The target was the transcriptional regulator MraZ from Heliobacterium modesticaldum.

Target sequence: MFMGEYQHAIDPKGRLFMPARLRESLGEAFVATKGLDGCLFVYPKEEWKRLEEKLKALPFTRADARAFQRFFFSGAGECEVDKQGRILVPAHLREHAALEKDVVIIGAGARVEIWSRERWSKYNEKAAPSYEEVAEKLIDFDL

Starting binder sequence: SNPDDAGMTANEFAAQAFEALKIIREAATPPADIEKARELRRQVEAAKDGDPAKARKIRDQVWAILIVVLENQ

This is the structural model for those sequences.
């Protein structure tokens, strides 16, 4: 079970610290793939294997089955944690999620998600204004 | 990139997306994922006769919903 929100940075080479609490359940090697809303989905290797088995039961035509299967495997990247607790995010996944500097990593129940901070903030806009906007209004009011 | 995508038109990417949307509809998909799929269906319709790169990105988002469906099975 993955929980929490963690703010980190990705370096110019694509290295990102993976929080230790999430690594406990992900293991030292896990899979990152293209997610919804412009994020990355991250799965333990055993969960990825189970998804692969269920993929074979989908009622695609034969041609579409091959194309989706190639998307499933070739769009995914295996990530290994280095000695400092970092992973290398492949370039094509960094491009998908617009990972340039500020990153938010969240636990989303069955998976981990990796977001650019900008996209995460926009995704959450529907629920409430940012705390910075609220703080600025309170400061201006008191001044 | 995916070699299967080479030379595909926007209409061909849209066809793949529509097939996947049918599967998503028939699965016992949570309401939030169904609403996302409906929005993507509108985007597929708008993109099907246009830029292949845009249609491909929308297809990839539809296929990401299929991954969530597999997760919930």
């Amino acid at each position: 079970m993955f929980m929490g929100e963690y703010q980190h940075a990705i370096d110019p080479k694509g290295r990102l610290f993976m929080p230790a609490r999430l690594r406990e359940s992900l293991g030292e090697a896990f899979v990152a793939t293209k997610g919804l809303d412009g994020c990355l989905f991250v799965y333990p290797k055993e969960e990825w294997k189970r998804l692969e088995e269920k993929l074979k039961a989908l009622p695609f035509t034969r041609a579409d089955a091959r194309a989706f299967q190639r998307f499933f495997f070739s769009g995914a990247g295996e990530c290994e944690v280095d000695k400092q607790g970092r992973i290398l995010v492949p370039a094509h996944l960094r491009e998908h999620a617009a990972l340039e500097k500020d990153v938010v990593i969240i636990g989303a129940g069955a998976r981990v998600e990796i977001w650019s901070r900008e996209r995460w903030s926009k995704y959450n806009e529907k629920a409430a204004p940012s705390y910075e906007e609220v703080a600025e209004k309170l400061i201006d009011f008191d001044l | 990139s995916n070699p299967d995508d080479a030379g595909m038109t926007a209409n061909e990417f849209a066809a793949q997306a529509f097939e996947a949307l049918k599967i998503i509809r028939e699965a016992a998909t949570p309401p939030a994922d169904i609403e996302k799929a409906r929005e993507l269906r509108r985007q597929v319709e708008a993109a099907k006769d246009g830029d292949p790169a845009k249609a491909r990105k929308i297809r990839d988002q539809v296929w990401a919903i299929l991954i969530v469906v597999l997760e919930n099975q």

All structures and binding effects described here were predicted by computation, and none was measured experimentally.

The first variant, Lys36Tyr with Glu71Trp, was predicted to be far less adherent to MraZ than the starting binder, which remained the parent sequence (the best design so far). Binder Lys36, in helix 2, had formed a salt bridge with target Asp37, while Glu71, in helix 3, had paired with target Arg111 and hydrogen-bonded to target Tyr43. The variant could not be placed reliably, perhaps because neutral aromatic rings cannot replace these charge pairs.

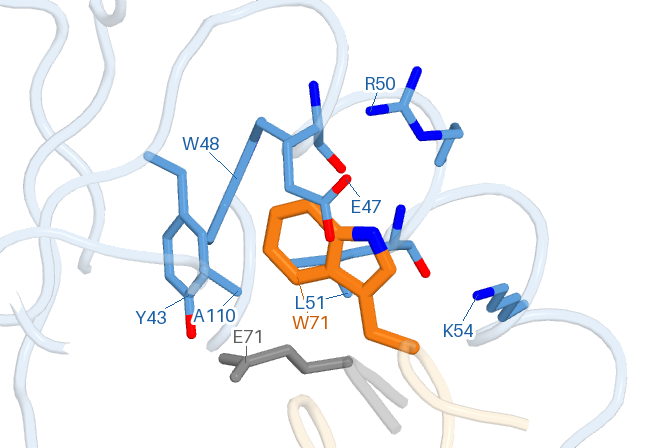
Glu71Trp overlaid on the parent pose near target Tyr43, Glu47 and Ala110, with the old side chain gray, the new one orange and target residues blue. Here and below, any dashes link polar atoms that lie close in one sampled model; a bond that most other predictions lack is treated as absent in the text.

Leu66Tyr gave a modelled interface that was likely worse than that of the parent sequence. The helix 3 leucine had rested against target Phe60 and Phe68. Tyrosine kept both and reached target Leu58, but binder Ala20 lost its contact with Phe60, suggesting that the larger ring disturbed neighbouring packing.

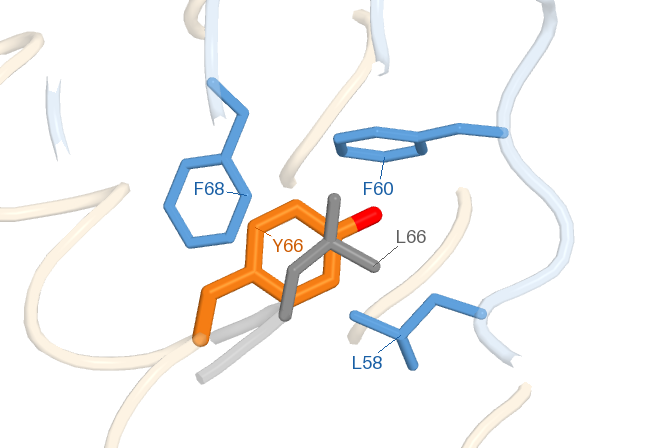
Leu66Tyr beside target Leu58, Phe60 and Phe68.

A variant carrying Asn2His, Asp60Leu and Leu70Glu was expected to bind far more weakly. In the parent sequence, Asn2 had only grazed MraZ, Asp60 had met target Phe71, and Leu70 had nestled among target Lys54, Leu55 and Leu58. A charge beside those leucines was plausibly costly, although no dependable pose emerged and the substitutions were not separated.

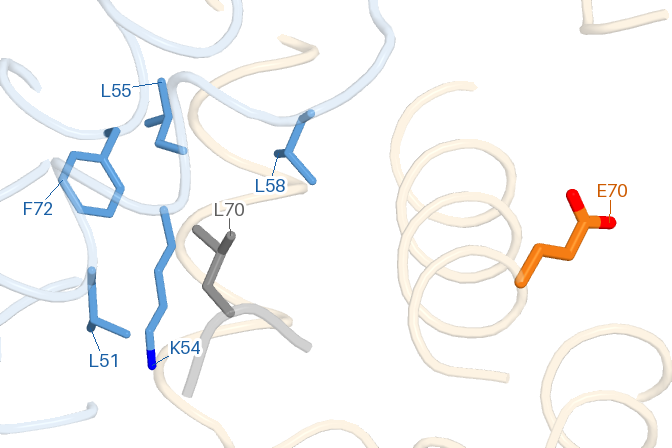
Leu70Glu overlaid on the parent pose near target Lys54, Leu55 and Leu58.

Gly50Ser left the predicted attraction to MraZ about the same and was not retained. Neither residue made a lasting target contact from this binder loop.

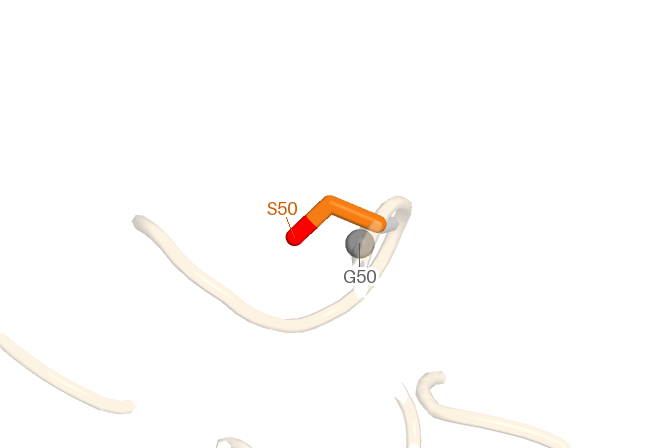
Gly50Ser, with no target residue near enough to be drawn.

With Ile23Tyr, Ile67Leu and Gln73Lys, the computed interface was roughly as good as before, and the parent sequence stood. Binder residue 67, in helix 3, added target Phe41 and Leu51 to its contacts, whereas residue 23, in helix 1, exchanged target Phe60 for Leu58. The binder's last residue kept its backbone hydrogen bond to target Lys54. Gains and losses may have cancelled.

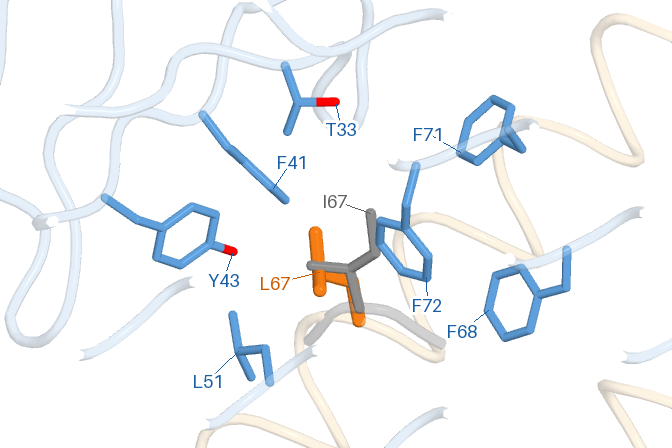
Ile67Leu among target Phe41, Tyr43, Leu51 and Phe72.

The Ala64Leu variant was predicted to bind more strongly and became the parent sequence. From helix 3, alanine had reached only target Leu36, while leucine spanned Leu36 and Phe71. Covering more of this hydrophobic surface apparently outweighed the loss of the salt bridge between binder Lys36 and target Asp37.

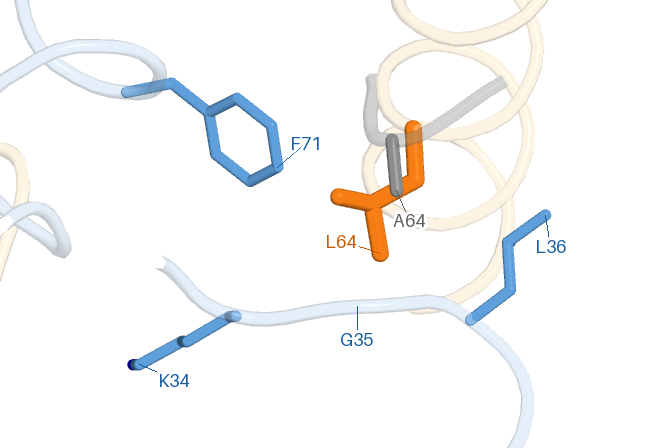
Ala64Leu beside target Lys34, Gly35, Leu36 and Phe71.

Asp60Asn made the modelled binder neither more nor less adherent and was set aside. Both side chains lay against target Phe71, which suggested that this helix 3 contact did not require a charge.

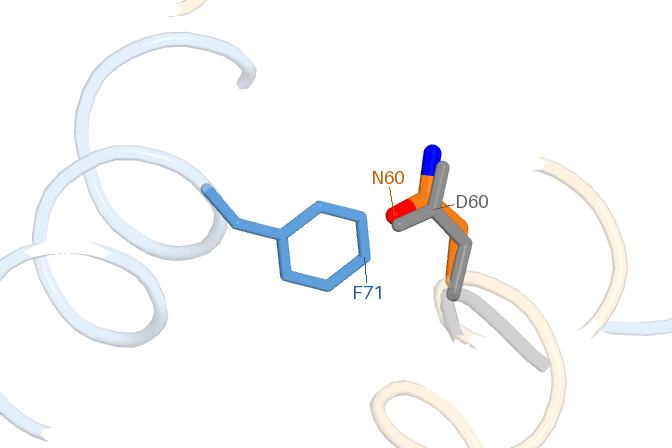
Asp60Asn beside target Phe71.

Ile65Leu with Glu71Arg produced a better predicted interface, and both were carried forward. Binder residue 65 stayed against target Leu36. Arginine gave up the glutamate's bonds to target Tyr43 and Arg111, instead pairing with target Glu47 and hydrogen-bonding to the backbone of target Ala110. Binder Lys36 also regained its salt bridge. This variant alone could not show which substitution helped.

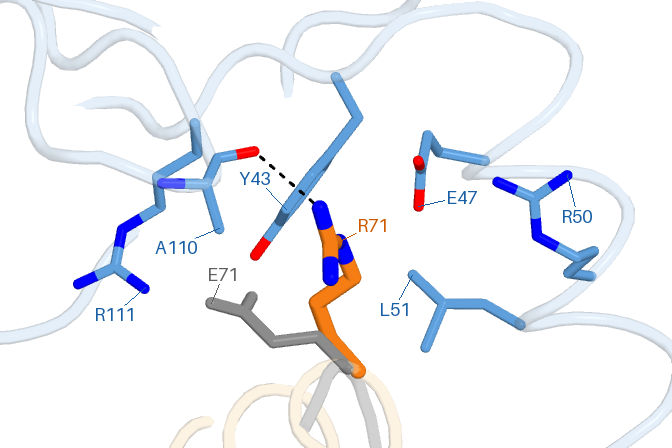
Glu71Arg among target Tyr43, Glu47, Ala110 and Arg111.

Combining Asp4Ala, Glu19Val and Leu66Trp yielded a binder expected to bind far more weakly. Its N-terminal loop lost a salt bridge to target Arg70, and residue 19, in helix 1, lost its hold on target Phe60 and Thr61. Binder residue 66 traded target Phe60 for Leu58, and binder Ala20 also left Phe60. Both the missing charge pair and the loosened packing may have contributed.

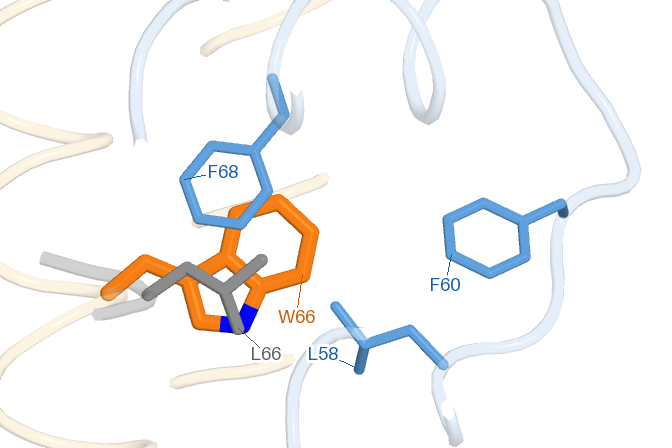
Leu66Trp beside target Leu58, Phe60 and Phe68.

Leu66Glu, Val68Met and Arg71Pro together reduced the predicted attraction to MraZ. The pose shifted, and although binder Glu66 paired with target Arg62 and Met68 reached target Leu36, several contacts with target Phe60 disappeared, as did the salt bridge to target Glu47. Proline, which lacks a backbone amide hydrogen, may also have unsettled the end of helix 3.

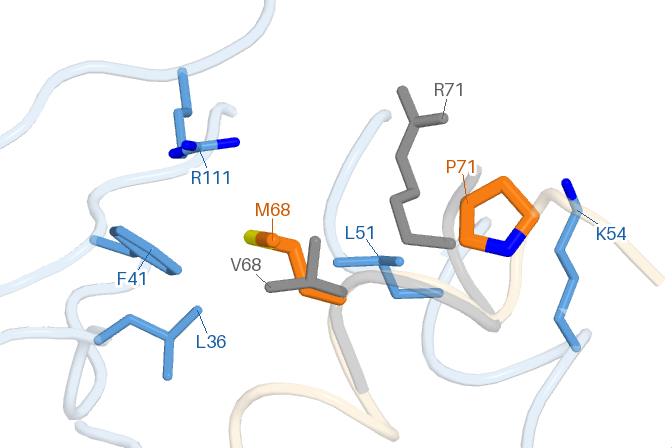
Arg71Pro and Val68Met near target Leu36, Phe41 and Lys54, with the parent binder overlaid on the new pose.

For Ala27Leu, Leu64Gly and Arg71Glu, the modelled interface was worse than that of the parent sequence. Binder Leu27, in a loop, merely brushed target Leu58, and Glu71 restored the bonds to target Tyr43 and Arg111. Glycine surrendered most of the packing against target Lys34, Leu36 and Phe71, a plausible but unisolated cause of the decline.

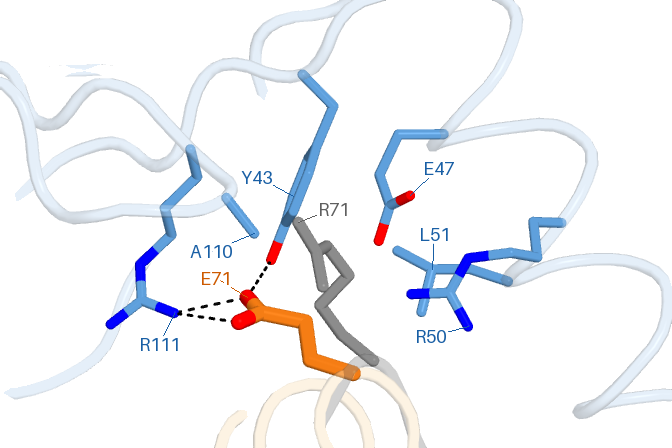
Arg71Glu in the triple variant, near target Tyr43, Arg50 and Arg111.

The Arg71Met variant was computed to bind about as strongly as the parent sequence, which was kept. Methionine lost the salt bridge but lay along target Tyr43, Glu47, Trp48 and Leu51, so nonpolar packing seemed able to compensate for the arginine's polar bonds.

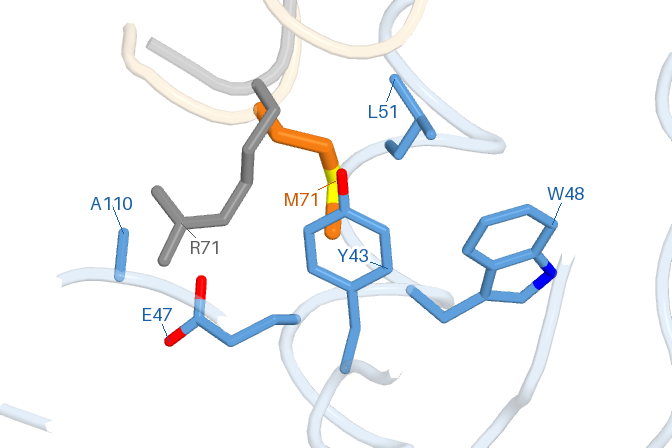
Arg71Met among target Tyr43, Glu47, Trp48 and Leu51.

Trp63Ile rendered the binder less adherent in the prediction. The helix 3 tryptophan had covered target Ala67, Phe68 and Phe71. Isoleucine no longer reached Ala67, and binder Leu66 and Ile67 both lost contact with target Phe68. A short, branched side chain probably fitted this aromatic patch less well than a flat ring.

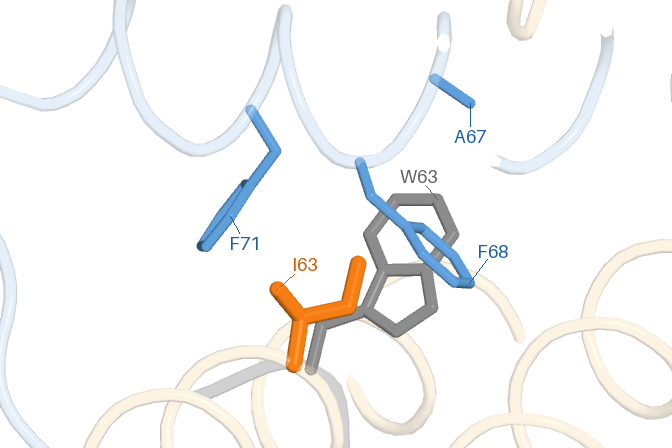
Trp63Ile beside target Ala67, Phe68 and Phe71.

Arg71Glu alone improved the computed interface and entered the parent sequence. Glutamate exchanged the pairing with target Glu47 for a salt bridge to target Arg111 and a hydrogen bond to target Tyr43, while binder Leu66 and Leu70 regained target Leu58 and Leu55, respectively. This reversion implied that Ile65Leu had supplied the earlier gain alongside Glu71Arg, and that glutamate was unlikely to have harmed the variant containing Leu64Gly.

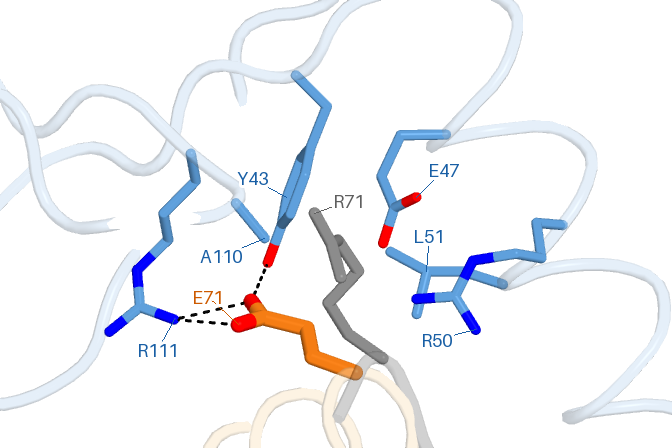
Arg71Glu alone, near target Tyr43, Glu47 and Arg111.

Glu19Asp with Leu65Pro greatly lowered the expected attraction to MraZ. The shorter acid lost contact with target Phe60 and sat near the like charge of target Asp64. Proline still touched target Leu36, but may have distorted helix 3. Either effect could have been responsible.

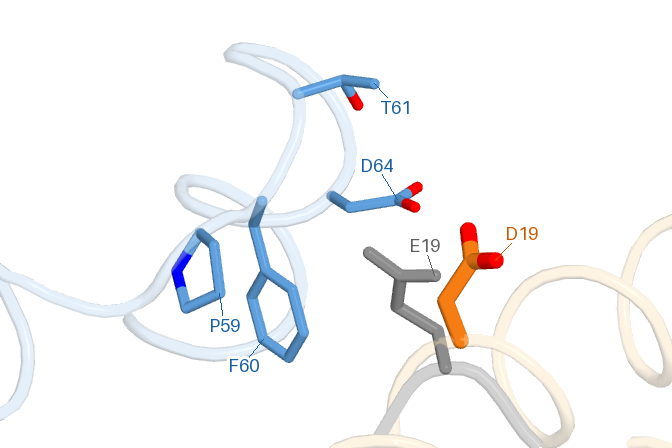
Glu19Asp near target Pro59, Phe60, Thr61 and Asp64.

Glu19Ser, Ala27Leu and Trp63Phe gave an interface predicted to be better than that of the parent sequence, and all were retained. Binder Ser19 gave up packing against target Phe60 but hydrogen-bonded to target Asp64, replacing an acid with a neutral partner. Binder Phe63 preserved the tryptophan's contacts, Leu27 only skimmed target Leu58, and binder Ile23 gained contact with that leucine. The individual contributions remained unresolved.

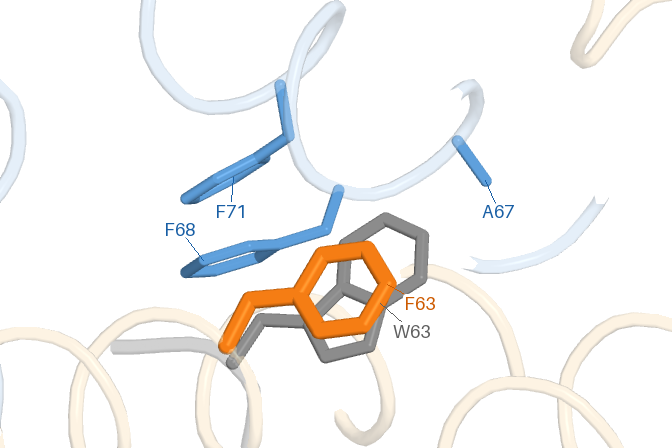
Trp63Phe beside target Ala67, Phe68 and Phe71.

This last variant was the best overall. It differed from the starting binder by Glu19Ser, Ala27Leu, Trp63Phe, Ala64Leu and Ile65Leu, and its confidently modelled interface ranked far higher.

Final binder sequence: SNPDDAGMTANEFAAQAFSALKIIRELATPPADIEKARELRRQVEAAKDGDPAKARKIRDQVFLLLIVVLENQ

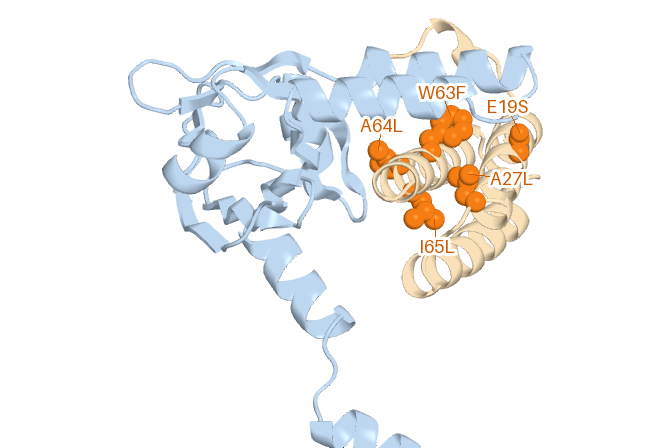
The final complex, with MraZ pale blue, the binder pale orange and side chains differing from the start shown as orange spheres.

Taken together, the predictions favored a binder whose helix 3 laid a hydrophobic face across target Leu36, Phe41, Leu58, Phe60, Phe68, Phe71 and Phe72. That face was best served by an aromatic ring at position 63 and leucines at 64, 65, 66 and 70, alongside Ile67 and Val68, while Ala20 and Ile23 of helix 1 helped cover target Phe60. Around this core, the favored design paired binder Asp4, Lys36 and Glu71 with target Arg70, Asp37 and Arg111, respectively, and offered target Asp64 a neutral hydrogen-bond partner at position 19. Of these polar choices, only glutamate at 71 was tested alone, and it outranked arginine. Binder positions 50 and 60 tolerated conservative changes. The predictions disfavored tyrosine at 66 and isoleucine at 63 and, on the weaker evidence of combined substitutions, proline or glycine in helix 3, tryptophan at 66, acids at 66 or 70, aspartate at 19, and removal of the peripheral salt bridges.